Q: How can a small protein hold a surface that mixes oily helical side chains, charged groups and a strand with backbone hydrogen bonds to offer? That is the problem at this site on a DNA polymerase beta domain protein region from Clostridia.

The target is: MPDLTNTEQEVLKYFVHYLNKIHPGEITKVLLYGSRARGDHRLDSDMDVLILVKDKKNIDRDKIYDFVLDSELEHGIDISVNIYENEQFNKLLQINAPFATNVVKEGETLWTL

The starting minibinder is: ENINWKPPRPPTEEEKKIIREIYLKKGLSEEKVDKLIELAEEVGVKQIAEAIPDSGLSPEEIEFLKKLRNQ

Structure prediction before any mutation:
């Protein structure tokens, strides 16, 4: 488990529940990656979250952004979100894109379908 | 400041031409290169530029890729 505060852990739990509530059956995986997953982050660095989905066209970005904004306003917690379709992420892995290979090497799964 | 929702930038037509030349120089088939250009349109040109090794490229090609990686 990454070294997160209790509030950060609770916010991520609620984020996962929120994502599945607003997009039932669409989210296939949620991961923490980047410096927070590696354990080399600064105190106030963003939490980098990757959301893998079946079809990006079904994702309401404004609702996800509302959660991210509320987290910053209420807790001072910055969440940076990347959204990819499973197929797009797999293609990135096939070409050894550093983003994708780093997620596989260092990422922490928060939730999976 | 949490602006991670901006759409990934697809390659311009000029950038596609240069990327195609780079991949062909590295020995990929035209069919494979077409699929990689399509991927760059879907996930952004930066990700593709980061995936291309500098080995065997001219200084001009390396500088081109560096600019794409730094956006």
């Amino acid at each position: 488990m990454p070294d997160l505060t209790n509030t950060e852990q609770e916010v991520l739990k609620y984020f996962v529940h929120y994502l599945n509530k607003i997009h039932p059956g669409e989210i296939t995986k949620v991961l923490l990656y980047g410096s927070r997953a590696r354990g080399d982050h600064r105190l106030d660095s963003d939490m980098d979250v990757l959301i893998l989905v079946k079809d990006k066209k079904n994702i309401d970005r404004d609702k996800i952004y509302d959660f991210v904004l509320d987290s910053e306003l209420e807790h001072g917690i910055d969440i940076s979100v990347n959204i990819y379709e499973n197929e797009q992420f797999n293609k990135l892995l096939q070409i050894n894109a550093p983003f994708a290979t780093n997620v596989v090497k260092e990422g922490e799964t928060l939730w999976t379908l | 400041e949490n602006i991670n929702w901006k759409p990934p930038r697809p390659p311009t037509e000029e950038e596609k031409k240069i990327i195609r030349e780079i991949y062909l120089k590295k020995g990929l088939s035209e069919e494979k290169v077409d699929k990689l250009i399509e991927l760059a349109e879907e996930v952004g040109v930066k990700q593709i530029a980061e995936a291309i090794p500098d080995s065997g490229l001219s200084p001009e090609e390396i500088e081109f890729l560096k600019k794409l990686r730094n956006q």

A: It has to cover the oily patches while leaving polar groups either a partner or access to water. All structures and binding changes here are computed from modelled interfaces, not measured.

Q: What's the verdict on leucine in place of the binder's Glu42, which sits in its second helix and grazes target Lys56 and Gln88?

A: Strongly unfavourable, with predicted binding far weaker than at the start. The candidate has no reliable bound arrangement, so contacts cannot explain the loss. An acid may simply suit this polar, lysine-bearing edge better.

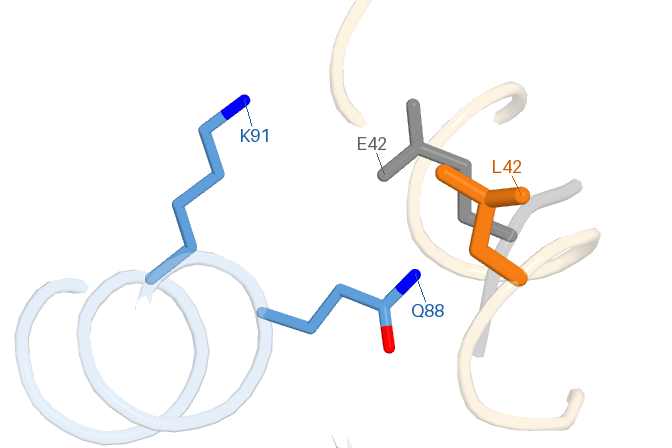
Leucine (orange, new) in place of Glu42 (gray, old), with target Gln88 and Lys91 (blue). Only one of the repeated predictions is pictured each time, with dashes for its possible hydrogen bonds; the text counts only contacts that most of the models share.

Q: Would you expect serine in place of Glu1, with proline in place of Lys6, to destabilise the complex? Neither original residue, both in the binder's opening loop, touches the target steadily.

A: No, the complex is likely stabilised, and this becomes the best design so far. Ser1 hydrogen-bonds to target Glu72. Binder Ile3 gains target Ile64 and Val81, while binder Trp5 leaves Tyr65 and Val81. Removing a negative charge near an acid could help, as could stiffening the loop with proline, but their effects are not separated.

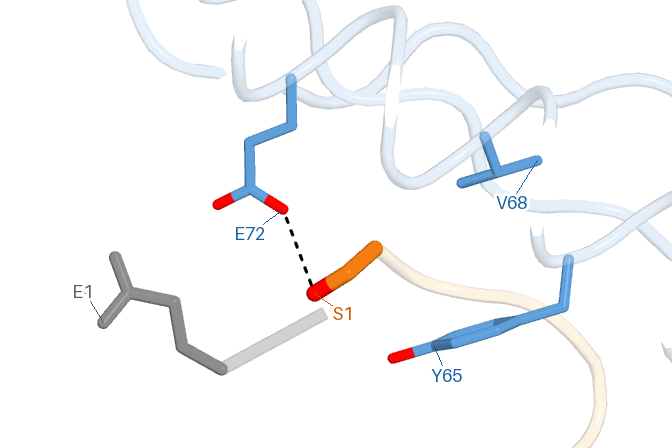
Serine in place of Glu1 near target Tyr65, Val68 and Glu72, with the old binder overlaid on the new pose.

Q: With tyrosine in place of Ser1, the partner of target Glu72, does the binder hold more tightly?

A: No, predicted binding is essentially unchanged, so serine stays. Tyrosine rests against target Leu69, perhaps trading a hydrogen bond for packing of similar worth.

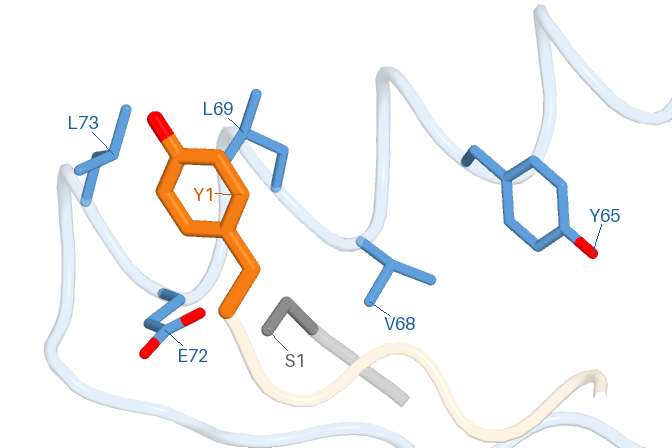
Tyrosine in place of Ser1, with target Tyr65, Val68, Leu69, Glu72 and Leu73.

Q: In the binder's third helix, Gln47 hydrogen-bonds to target Tyr84 and lies against Leu92 and Phe99. How does isoleucine fare in its place?

A: Unfavourably, with weaker predicted binding. Only the Leu92 contact survives, probably because isoleucine has less reach and no amide to offer the tyrosine.

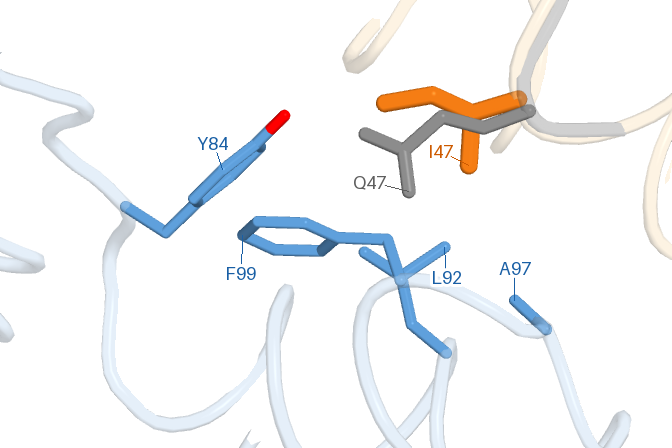
Isoleucine in place of Gln47, with target Tyr84, Leu92, Ala97 and Phe99.

Q: Would proline in place of Asn4, with methionine in place of Leu39, destabilise the complex? In the loop, Asn4 pairs backbones with target Val81 and hydrogen-bonds to Asn82. In the second helix, Leu39 touches target Lys91.

A: Yes, it is likely destabilised severely, and no dependable pose emerges. Proline lacks the backbone NH used in strand pairing, and methionine is more flexible than leucine. Either replacement could be responsible.

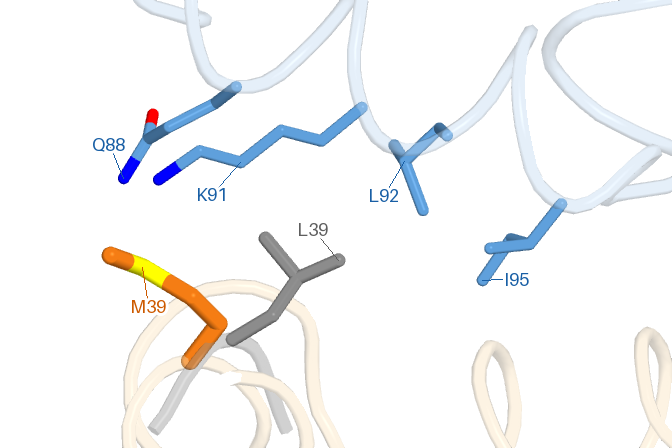
Methionine in place of Leu39, overlaid on the earlier design's pose, with target Gln88, Lys91, Leu92 and Ile95.

Q: Binder Lys35, in the second helix, makes no lasting target contact. Does methionine in its place tighten binding?

A: Yes, the candidate is predicted to bind more tightly and is carried forward. Met35 lies against target Lys91, plausibly replacing repulsion between lysines with contact along a hydrocarbon stem. Binder Leu39 adds target Gln88 and Leu92, and binder Asn4 hydrogen-bonds to the backbone of target Ile83, though binder Ile3 loses Val81.

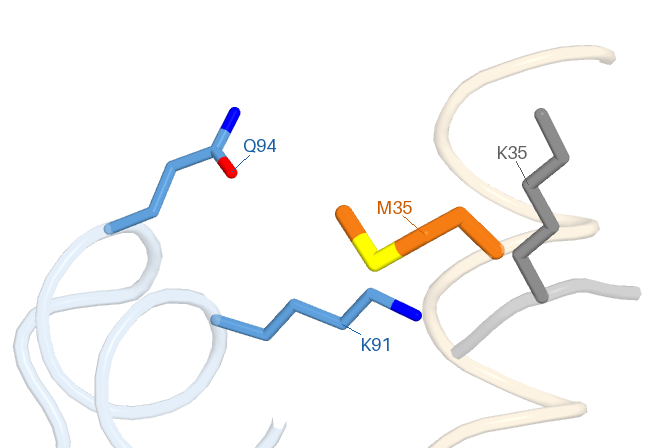
Methionine in place of Lys35, with target Lys91 and Gln94.

Q: What's the verdict on leucine in place of Val43, which meets target Tyr84 and Gln88 from the same helix?

A: Unfavourable, with far weaker computed binding. Leucine keeps both neighbours, binder Lys32 and Met35 reach target Gln94, and binder Glu38 forms a salt bridge with target Lys91. However, binder Gln47 loses target Leu92 and Phe99, and Asn4 loses its bond to target Ile83. The longer side chain may tilt the binder away from more valuable contacts.

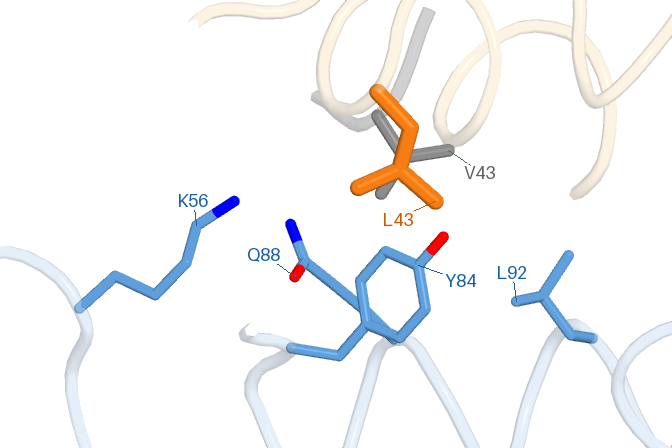
Leucine in place of Val43, with target Lys56, Tyr84, Gln88 and Leu92.

Q: Would you expect glutamate in place of Gln47, which contacts target Tyr84, Leu92 and Phe99, to destabilise the complex?

A: Yes, it is likely destabilised. Glutamate retains only Phe99, while binder Asn4 loses its bond to target Asn82 and binder Trp5 loses target Lys56. The shape hardly changes, which suggests that this partly oily spot prefers a neutral amide to a charge.

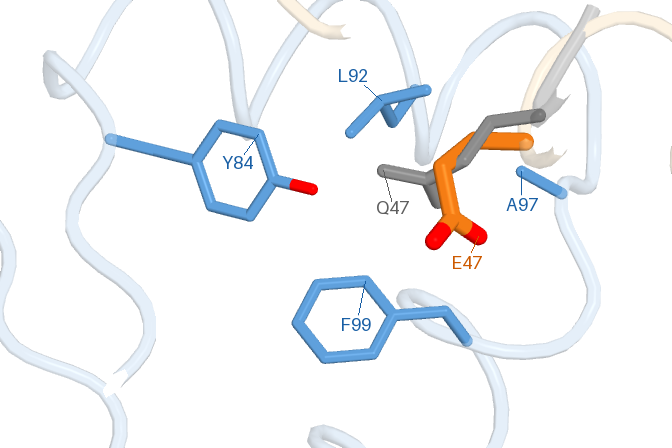
Glutamate in place of Gln47, with target Tyr84, Leu92, Ala97 and Phe99.

Q: The binder's loop residue Trp5 now touches target Lys56, Ile59, Arg61 and Ile83. Is binding tighter with tyrosine in its place?

A: No, modelled binding is about the same, and tryptophan stays. Tyrosine only brushes target Val81, which binder Ile3 regains, and Asn4 loses its bond to target Asn82. The large ring's contacts may matter less than they appear to.

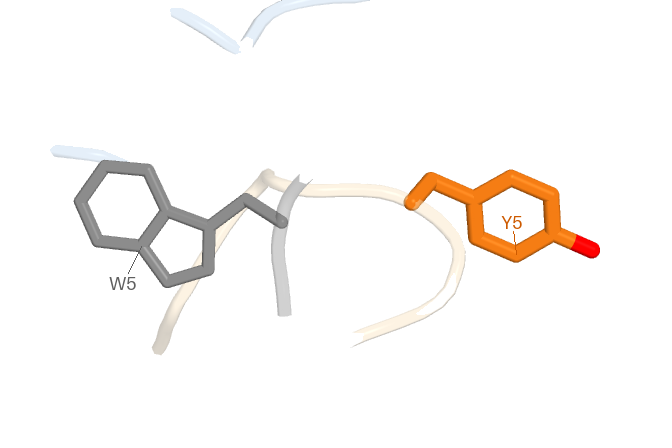
Tyrosine in place of Trp5, with the old binder overlaid on the new pose and no target residue near enough to draw.

Q: What about lysine in place of Glu50, which rests on target Pro98 from the third helix?

A: Very unfavourable: predicted binding is much weaker, and the binder cannot be placed with confidence. Charge reversal may be to blame, but the glutamate shows no salt bridge to the target, so the cause is unclear.

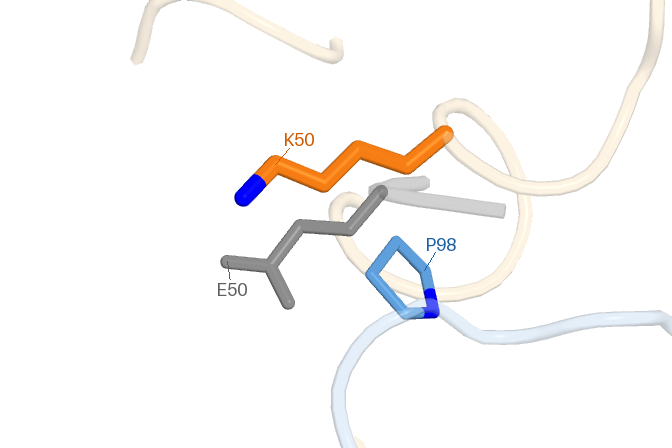
Lysine in place of Glu50, with target Pro98.

Q: Would isoleucine in place of Leu36, the second helix's contact with target Ile95, destabilise the complex?

A: No, it is likely stabilised, making this the best design so far. Ile36 still meets Ile95, while binder Ile3 regains target Val81 and binder Leu39 loses target Gln88. Branching nearer the backbone may improve the fit, though the contacts alone do not show why.

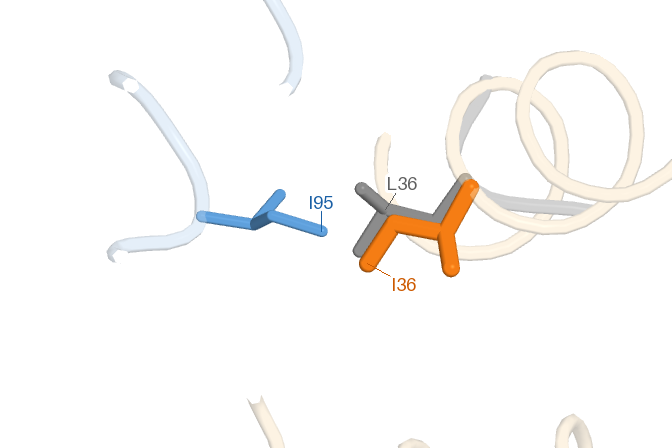
Isoleucine in place of Leu36, with target Ile95.

Q: Binder Ser1 now hydrogen-bonds to target Asp78. Does a candidate with phenylalanine in its place bind more tightly?

A: No, expected binding is essentially unchanged, and serine remains. The ring covers target Tyr65, Val68 and Leu69, and binder Asn2 picks up target Ser80. As with tyrosine, oily contact seems to offset the lost bond.

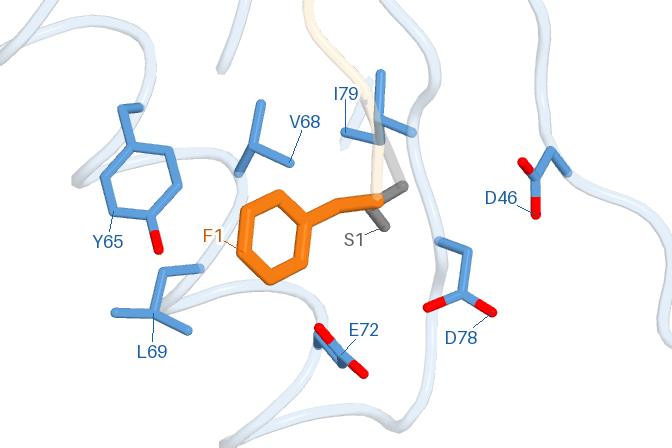
Phenylalanine in place of Ser1, with target residues including Tyr65, Val68, Leu69 and Asp78.

Q: What's the verdict on isoleucine in place of Glu50, the neighbour of target Pro98?

A: Unfavourable, with a large predicted loss. Isoleucine still touches Pro98, but binder Asn2 and Asn4 lose their backbone bonds to target Val81, and Ser1 loses target Asp78. Since lysine also fares badly, glutamate may help set the binder's overall orientation.

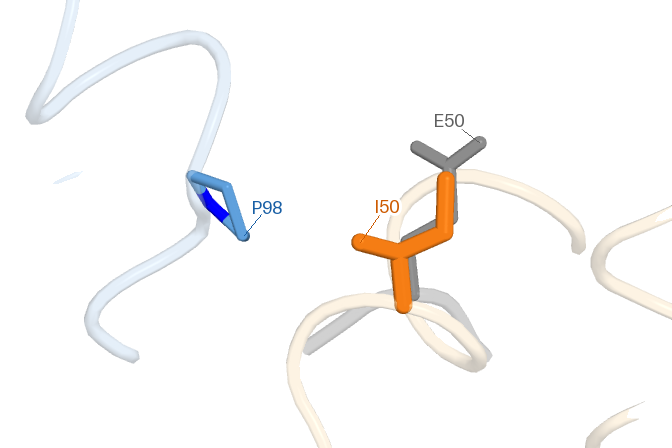
Isoleucine in place of Glu50, with target Pro98.

Q: Would you expect histidine in place of Asn2, whose backbone bonds to target Val81 from the loop, to destabilise the complex?

A: No, stability likely stays the same, so asparagine is kept. The backbone bond persists, presumably because it needs no particular side chain, although binder Ser1 and Asn4 lose their bonds to target Asp78 and Ile83, respectively.

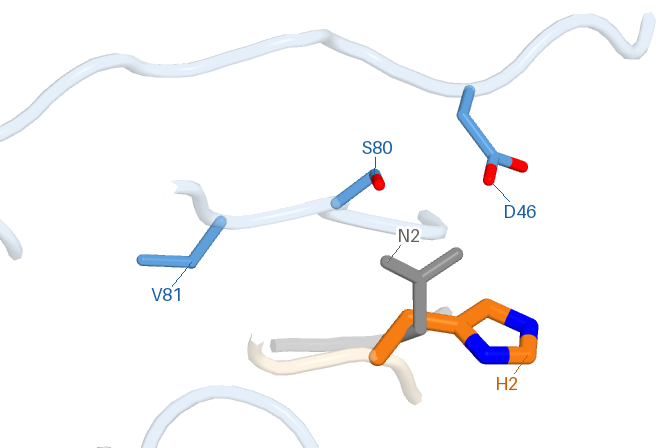
Histidine in place of Asn2, with target Asp46, Ser80 and Val81.

Q: Is binding tighter with phenylalanine in place of Ile3 and tyrosine in place of Met35? The loop's Ile3 nestles among target Ile64, Tyr65 and Val81, and Met35 touches target Lys91.

A: No, it is predicted to be far weaker. Phe3 meets target Tyr65 and Leu69, Tyr35 keeps Lys91 and hydrogen-bonds to target Gln94, and binder Val43 gains target Leu92. Yet Asn4 loses its backbone bond to target Val81, and Ser1 loses target Asp78. A bulky Phe3 might lift the loop, but neither replacement is seen alone.

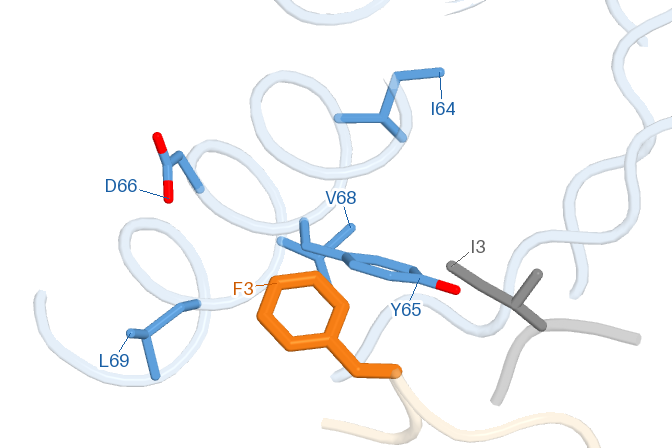
Phenylalanine in place of Ile3 near target Ile64, Tyr65 and Leu69, with the old binder overlaid on the new pose.

Q: How does alanine in place of Lys32 fare, together with methionine in place of Leu39? In the second helix, Lys32 skims target Gln94, and Leu39 lies against target Lys91 and Leu92.

A: Unfavourably, with much weaker predicted binding and no trustworthy pose. Both candidates containing Met39 do badly, which casts suspicion on it without isolating it.

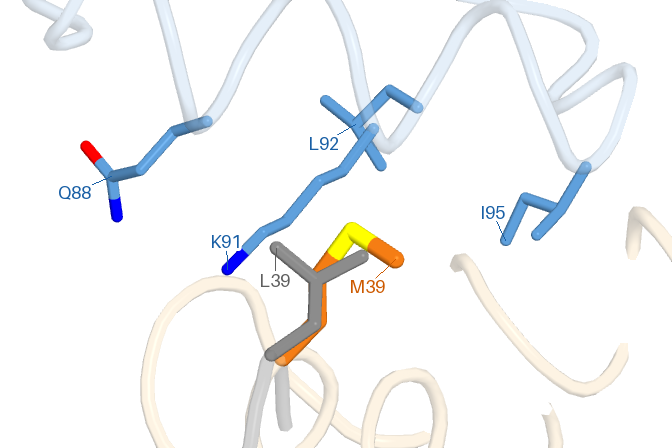
Methionine in place of Leu39, with target Gln88, Lys91, Leu92 and Ile95.

Q: Would glutamine alone in place of Leu39, beside target Lys91 and Leu92, destabilise the complex?

A: Yes, it is likely destabilised greatly, and the bound arrangement is uncertain. A polar amide probably substitutes poorly for leucine against those hydrocarbon surfaces.

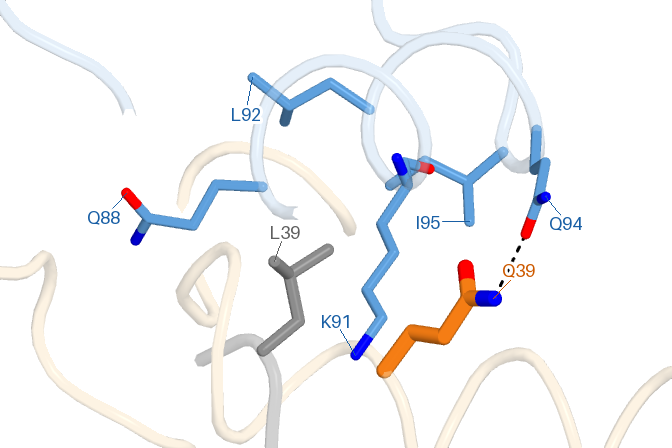
Glutamine in place of Leu39, with target Gln88, Lys91, Leu92, Gln94 and Ile95.

Q: Binder Asn4 bonds to the backbones of target Val81 and Ile83 and touches Asn82. Does glutamine in its place give tighter binding?

A: No, computed binding is essentially unchanged, and asparagine stays. Gln4 has no steady contact, and binder Asn2 swaps its Val81 bond for one to target Asp46. Binder Ser1 and Ile3 lose target Asp78 and Ile64, respectively. The contacts do not explain why this costs so little.

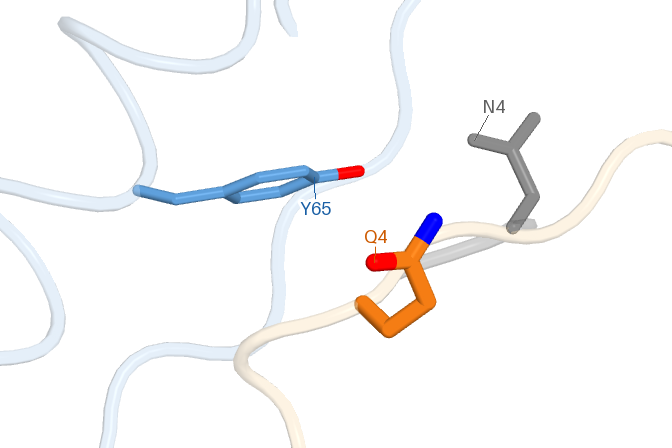
Glutamine in place of Asn4 near target Tyr65, with the old binder overlaid on the new pose.

Q: Which design comes out best overall?

A: The one carrying Ser1, Pro6, Met35 and Ile36. It has a confidently modelled interface and is predicted to bind far better than the start.

Its sequence is: SNINWPPPRPPTEEEKKIIREIYLKKGLSEEKVDMIIELAEEVGVKQIAEAIPDSGLSPEEIEFLKKLRNQ

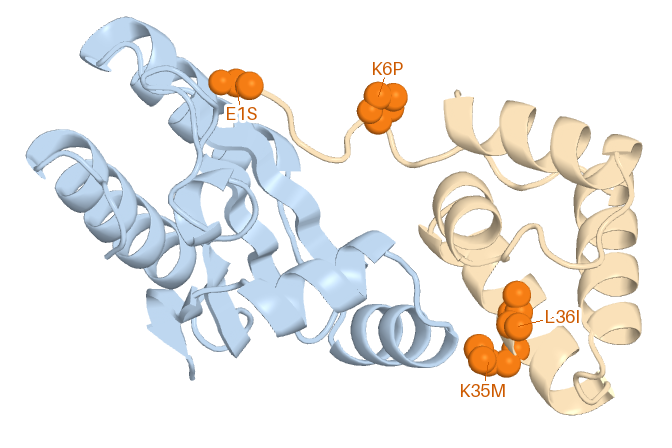
The whole final complex, with the target pale blue, the binder pale orange and side chains that differ from the start as orange spheres.

Q: What does this target want from a binder?

A: The predictions favour a loop running along the target's strand, with binder positions 2 and 4 bonding to the backbone of target Val81 and Ile3 tucked against target Ile64 and Tyr65. Ser1 and Pro6 are favoured as a pair. Positions 1, 2, 4 and 5 tolerate some variation, and an aromatic ring at position 1 brings no clear gain.

The binder's helices are more selective. The predictions favour methionine over lysine at 35 beside target Lys91, isoleucine at 36 against target Ile95, leucine at 39 against target Lys91 and Leu92, and compact valine at 43 against target Tyr84 and Gln88. They also favour neutral glutamine at 47, bonding to target Tyr84 while covering Leu92 and Phe99, and glutamate at 42 and 50.

They argue against a polar residue at 39, extra bulk at 43, an acid at 47 and lysine at 50, and, less certainly, against the paired replacements involving Pro4, Met39 or Phe3. Oiliness alone is not enough: at 42, 47 and 50, a hydrophobic replacement weakens predicted binding.